# Mutating a nanobody against a Halobacteroidaceae G domain-containing protein

The target was a G domain-containing protein from Halobacteroidaceae, and the sequence used may be just one domain of it.

Target sequence: MTSAILIGQPNVGKTSFLINFAQYLGVGELKLLVKRPAGFTATETYKLDTASQYLTSFNSHTTKELQSIKLKLPVGKQDKVMHLVDTCGLVSGIHSKQETRQAMSQTLQQIFNSQIVLHMIDLSKLDLEEGLEKIDQELYNFLNLKTGYSILANKVDLDTQGQSLKLLHDLVDENIVFPISALYQQGFVEVKSFLLKNI

The binder was a 121-residue nanobody, starting from: QVQLVESGGGLVQAGGSLRLSCAASGYTDSIQVMGWFRQAPGKEREGVAAMLPGLGITLYADSVKGRFTISRDKGKNTVYLQMDSLKPEDTATYYCAAVLYGGNWRSNGQWGQGTQVTVSS

The site was mostly helical. It offered hydrophobic side chains, including Leu108, Phe112, Phe142 and the loop residue Leu145, alongside polar ones such as Gln109, Glu138 and Asn141.

All structures and binding outcomes here were computed predictions, not measurements. Numbering is sequential along each chain and follows no antibody scheme. Each mutant was built on and compared with the best design so far, called the template.

## 1. V99Q

Against the template, V99Q was predicted to leave binding about unchanged. In CDR3, Val99 had packed against target Asn141 and Leu145. Glutamine kept the Asn141 contact but traded Leu145 for a hydrogen bond to target Asn144, so the gain and loss may have cancelled. The template kept valine.

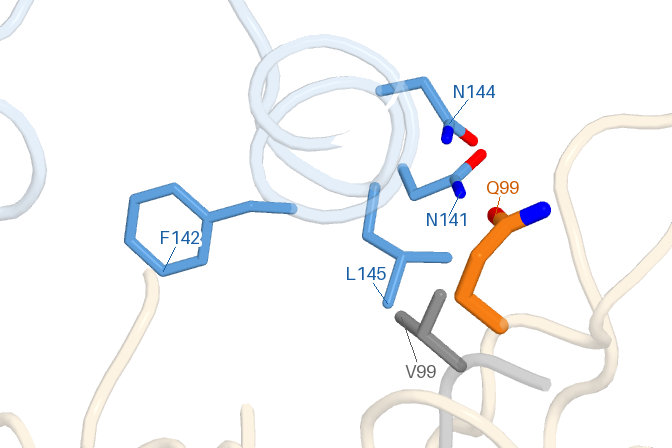
V99Q, with the old side chain in gray, the new one in orange, and target Asn141, Phe142, Asn144 and Leu145 in blue. These views use one predicted model apiece and draw its polar contacts as dashes; the text counts only contacts that most of the models share.

## 2. I57S, T58K, R106K

With I57S, T58K and R106K in place, the nanobody was predicted to bind more loosely. CDR2 Ile57 had rested on target Met104, Ser105 and Leu108, whereas serine only grazed Ser105. Binder positions 58 and 106 had been marginal contacts, and Lys106 in CDR3 found no lasting partner. Lost hydrophobic packing at 57 seemed the likeliest cause, though it was not tested alone. The mutations were dropped.

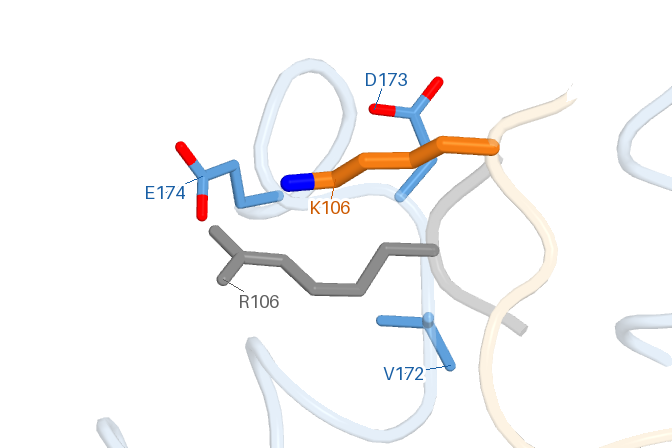
R106K, with the old binder overlaid on the new pose, near target Val172, Asp173 and Glu174.

## 3. L59A

The L59A mutant was modelled as a far weaker binder. CDR2 Leu59 had nestled among target Leu108, Gln109, Phe112 and Phe142. With alanine, the nanobody could not be placed reliably, suggesting that a methyl group was too small to fill this largely hydrophobic patch. Leucine stayed.

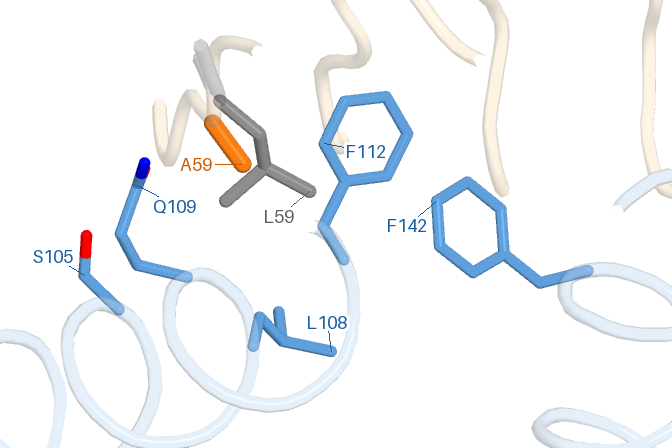
L59A beside target Leu108, Gln109, Phe112 and Phe142.

## 4. P53I

With P53I engineered in, the target was expected to find the nanobody much the same partner. Neither proline nor isoleucine at this CDR2 position made a persistent target contact, which probably explained the tolerance. The template did not change.

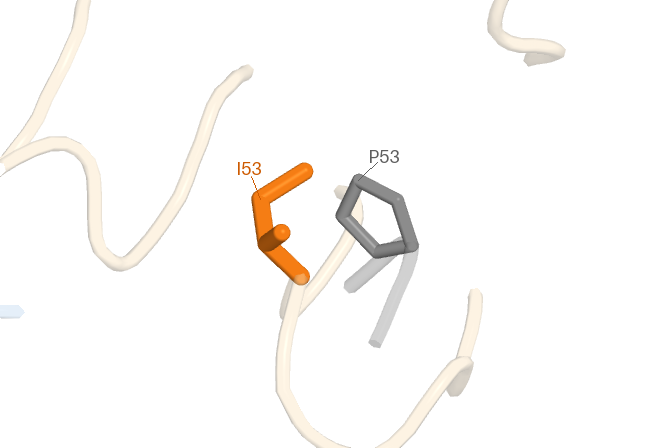
P53I, with no target residue near enough to draw.

## 5. Q32K, V33M, A97W

When the binder carried Q32K, V33M and A97W, its predicted affinity held roughly steady. In CDR1, Lys32 turned a glancing contact with target Glu138 into a salt bridge, and Met33 sat on target Phe142 as valine had. In CDR3, Trp97 packed against target Phe142 and Leu145, where alanine had only brushed Leu145. The contacts did not explain why these additions brought no net gain, and none of the mutations was kept.

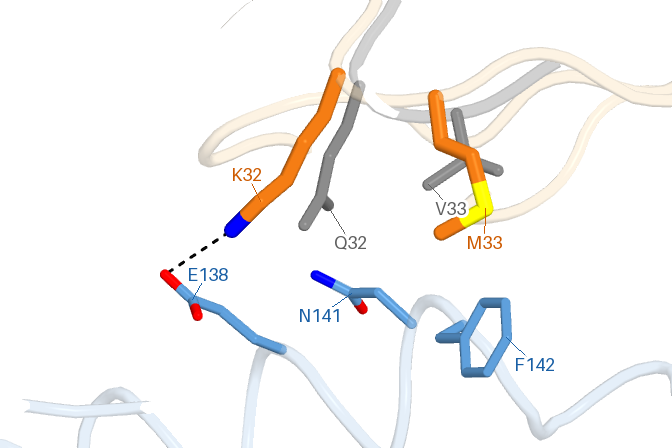
Q32K and V33M with target Glu138, Asn141 and Phe142.

## 6. V99G

For predicted binding, V99G was beneficial. Valine's packing against target Asn141 and Leu145 dwindled to a faint touch, so the contacts alone did not account for the gain. Glycine may have let CDR3 adopt a backbone shape less accessible to valine or glutamine. This mutant became the template.

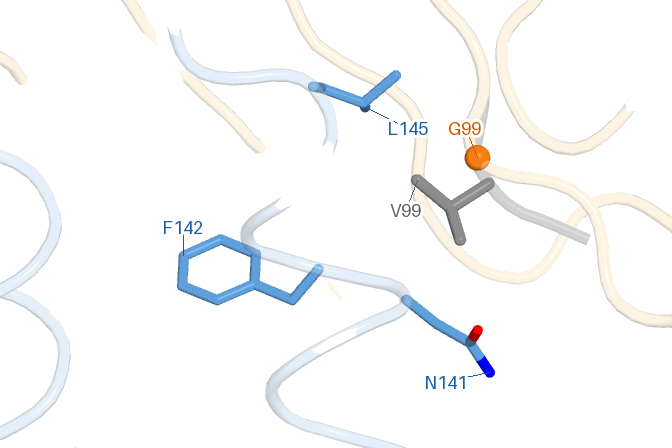
V99G next to target Asn141, Phe142 and Leu145.

## 7. Q32D

Compared with the new template, Q32D was predicted to leave the binder about as good as before. CDR1 Gln32 had both packed against and hydrogen-bonded to target Asn141. The shorter aspartate kept just the hydrogen bond, suggesting that the packing mattered little. Gln32 was retained.

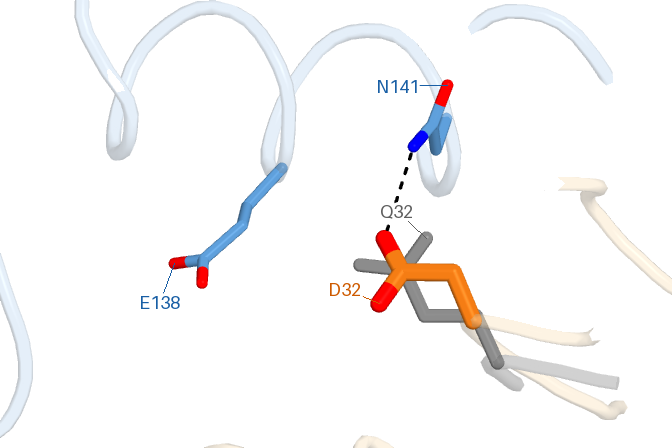
Q32D with target Glu138 and Asn141.

## 8. G54N, L55I, G109M

Once G54N, L55I and G109M were introduced, the modelled nanobody bound about as before. In CDR2, Asn54 lost glycine's slight contact with target Gly93, and position 55 exchanged packing on Gly93 for a backbone hydrogen bond to target Arg101. CDR3 Met109 lay against target Asn144 and Leu145, where glycine had scarcely reached Leu145.

Elsewhere, binder Asn108 gained a hydrogen bond to target Asn141, while binder Leu52 left target Phe142. These changes may have offset one another, and the template stood.

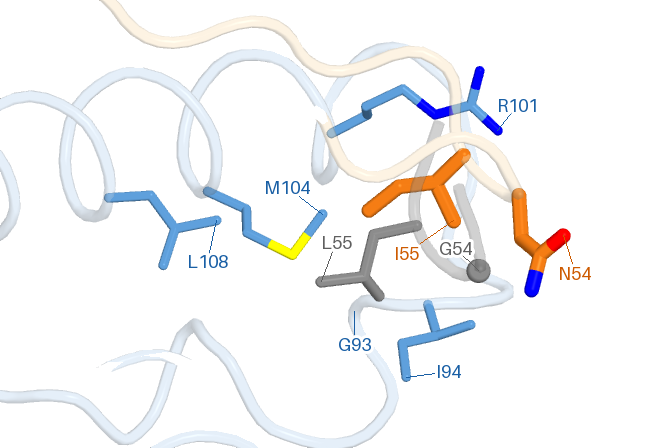
L55I and G54N near target Gly93, Arg101 and Met104.

## 9. L59W, A98D, G99F

The mutant combining L59W, A98D and G99F was computed to be a much weaker binder. It had no dependable pose from which to read new contacts. Tryptophan may have overfilled the space Leu59 occupied by target Leu108 and Phe112. In CDR3, Asp98 could have put a charge beside target Leu145, and Phe99 added bulk where glycine had helped. These possibilities could not be separated, and the set was discarded.

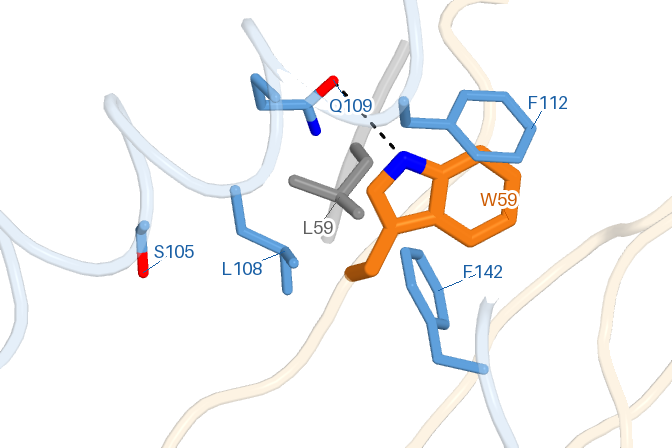
L59W with target Leu108, Gln109, Phe112 and Phe142.

## 10. Y101Q

Engineering in Y101Q gave the target an essentially unchanged partner in the prediction. CDR3 Tyr101 had made no stable contact, and glutamine merely skimmed target Asn141. Binder Gln32 lost its hydrogen bond to that asparagine at no apparent net cost. Tyrosine stayed.

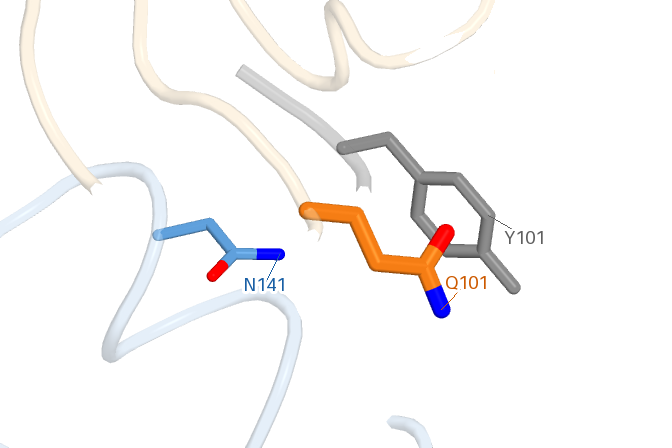
Y101Q near target Asn141.

## 11. V33T, G54R, L55G

When the binder carried V33T, G54R and L55G, its predicted affinity fell sharply. Binder Val33 had packed against target Phe142, and binder Leu55 against target Gly93, which the neighbouring Gly54 also grazed. The mutant's placement was too uncertain to assign contacts. A hydroxyl beside the aromatic ring, a bulky charge in CDR2 or the missing leucine side chain could each have contributed. None was carried forward.

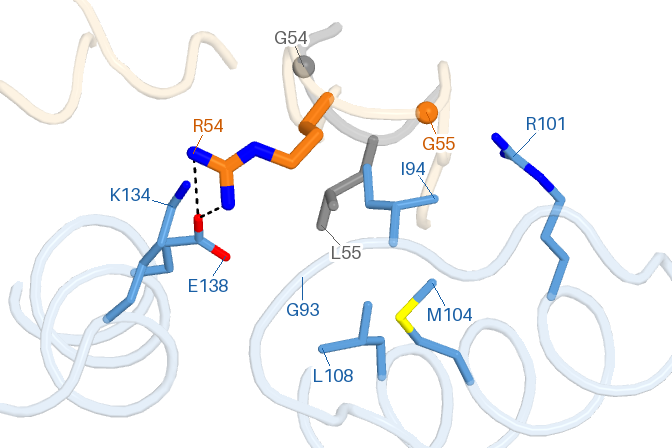
L55G and G54R with target Gly93, Arg101, Met104, Lys134 and Glu138.

## 12. V33I, L59I, G103T

As far as modelled binding went, V33I, L59I and G103T together were beneficial. CDR1 Ile33 kept valine's contact with target Phe142. CDR2 Ile59 held on to target Leu108, Gln109 and Phe112 but no longer packed against Phe142. CDR3 position 103 had no consistent contact before or after.

The pose also shifted. Framework Phe37 gained packing against target Phe142 and Lys146, and binder Gln32 against target Glu138. Binder Leu52 came off Phe142, and the hydrogen bonds from binder Gln32 and the Tyr60 backbone to target Asn141 and Asn113, respectively, were lost. The reshaped hydrophobic side chains may have seated the nanobody better, but this mutant alone could not assign credit. All three mutations entered the template.

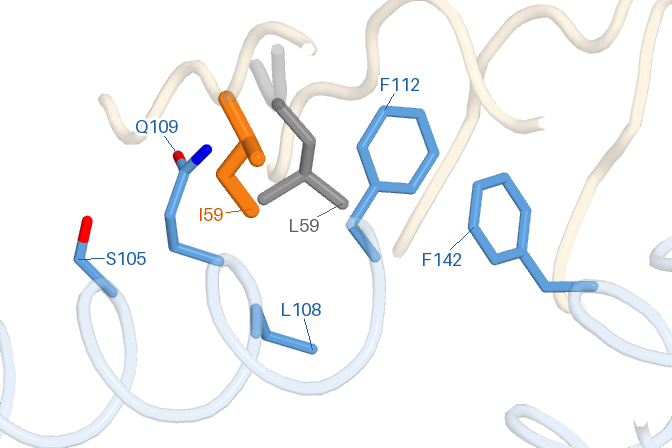
L59I among target Leu108, Gln109, Phe112 and Phe142.

## 13. M34A, W105H, R106F

Against this template, M34A, W105H and R106F were predicted to make little difference. CDR1 position 34 remained at the fringe of target Phe142. In CDR3, position 105 moved from target Asn141 to Leu171, and Phe106 added target Val172 to arginine's contacts with Asp170 and Leu171. Binder Phe37 also reached target Phe112. This part of CDR3 seemed tolerant of different chemistries, and the template was left alone.

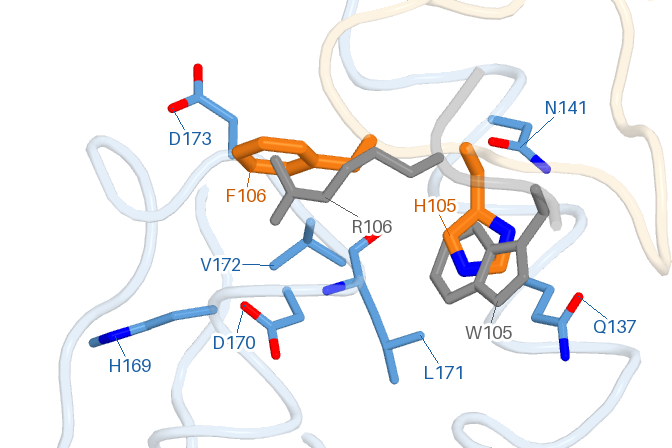
R106F and W105H with target Asn141, Asp170, Leu171 and Val172.

## 14. I59L

Once the reversion I59L was made, the nanobody was expected to bind more loosely. Both isomers packed against target Leu108, Gln109 and Phe112, so the contact partners did not explain the difference. Isoleucine branches closer to the backbone and may have fitted this helical surface more snugly. The single change showed that Ile59 mattered in this template, and it was kept.

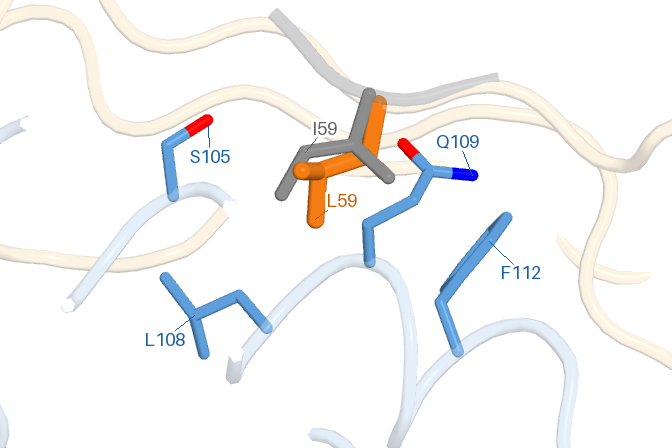
I59L beside target Ser105, Leu108, Gln109 and Phe112.

## 15. A97E

As a variant of the template, A97E was predicted to be a weaker binder. CDR3 Ala97 now lay against target Phe142, and glutamate did too, plausibly paying to bury its charge there. Size alone seemed a less likely cause, since an earlier combination had tolerated tryptophan. Framework Arg45 also lost its backbone-to-backbone hydrogen bond with target Thr147, although binder Asp62 gained a backbone hydrogen bond to target Asn113. Alanine stayed.

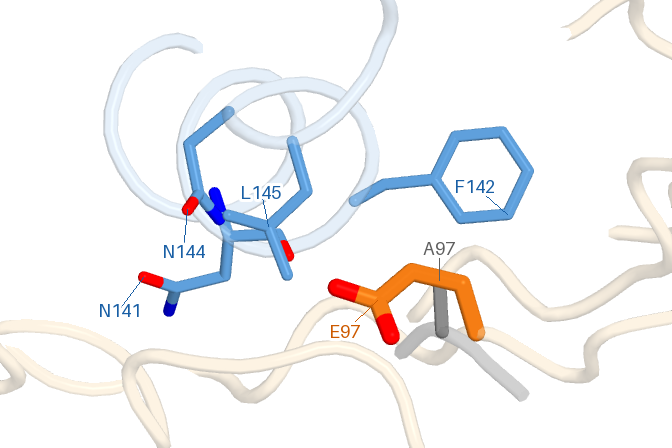
A97E near target Asn141, Phe142, Asn144 and Leu145.

## 16. L52Y, L55F, Y101N

With L52Y, L55F and Y101N built in, the nanobody was modelled as a far looser partner. In CDR2, Tyr52 gave up leucine's contact with target Leu108 for packing on Met104 and a hydrogen bond to Glu138. Phe55 kept target Gly93 and Met104 and added Ile94, but lost both the packing and the backbone hydrogen bond to Arg101. CDR3 Asn101 stayed on target Lys134 while swapping Gln137 for Glu138.

Binder Ile57 gained target Met104, and the binder again gained the Asp62 backbone bond to target Asn113 while losing the Arg45 backbone pairing with target Thr147. The larger aromatic rings may have disturbed the fit, though no mutation could be blamed individually. The set was rejected.

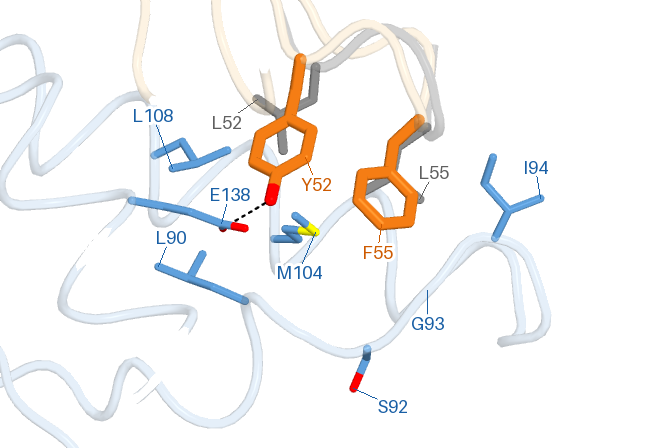
L55F and L52Y with target Gly93, Ile94, Met104, Leu108 and Glu138.

## The best design and what the target wanted

The best design was mutant 12, which carried V33I, L59I, V99G and G103T. It was predicted to bind far better than the starting nanobody, with moderate confidence in the modelled interface.

Final sequence: QVQLVESGGGLVQAGGSLRLSCAASGYTDSIQIMGWFRQAPGKEREGVAAMLPGLGITIYADSVKGRFTISRDKGKNTVYLQMDSLKPEDTATYYCAAGLYGTNWRSNGQWGQGTQVTVSS

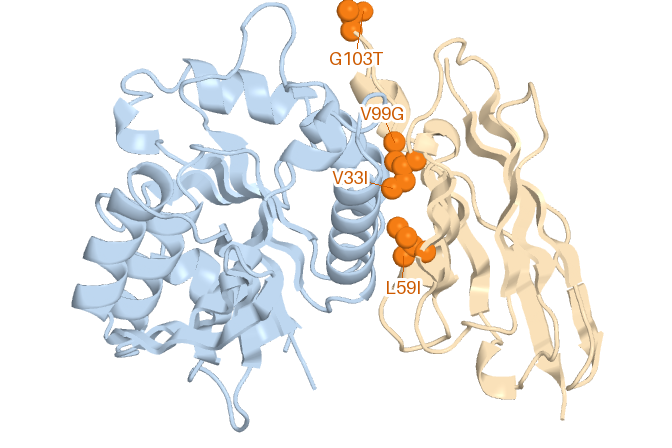
The final complex, with the target in pale blue, the binder in pale orange and the side chains that differ from the start as orange spheres.

The predictions favored a closely fitted hydrophobic face over target Leu108, Phe112, Phe142 and Leu145. The clearest preference was at binder position 59, where isoleucine beat leucine and alanine was far worse than leucine. Binder Ile33, Ala50 and Ala97 met target Phe142, while the aliphatic Leu52, Leu55 and Ile57 covered target Gly93 and the helix from Arg101 to Leu108. The framework took part too, with Phe37 and Trp111 against target Leu145 and the Arg45 backbone paired with target Thr147. Glycine was preferred at binder position 99, whereas positions 32 and 53 were permissive.

The predictions argued against shrinking binder residue 59 or putting a negative charge at 97. Less certainly, because the mutations came in groups, they also disfavored stripping the side chains at 55 and 57 or crowding CDR2 with aromatics. Overall, they favored medium-sized, branched hydrophobic residues at the CDR2 contacts, and extra contacts alone did not ensure a gain.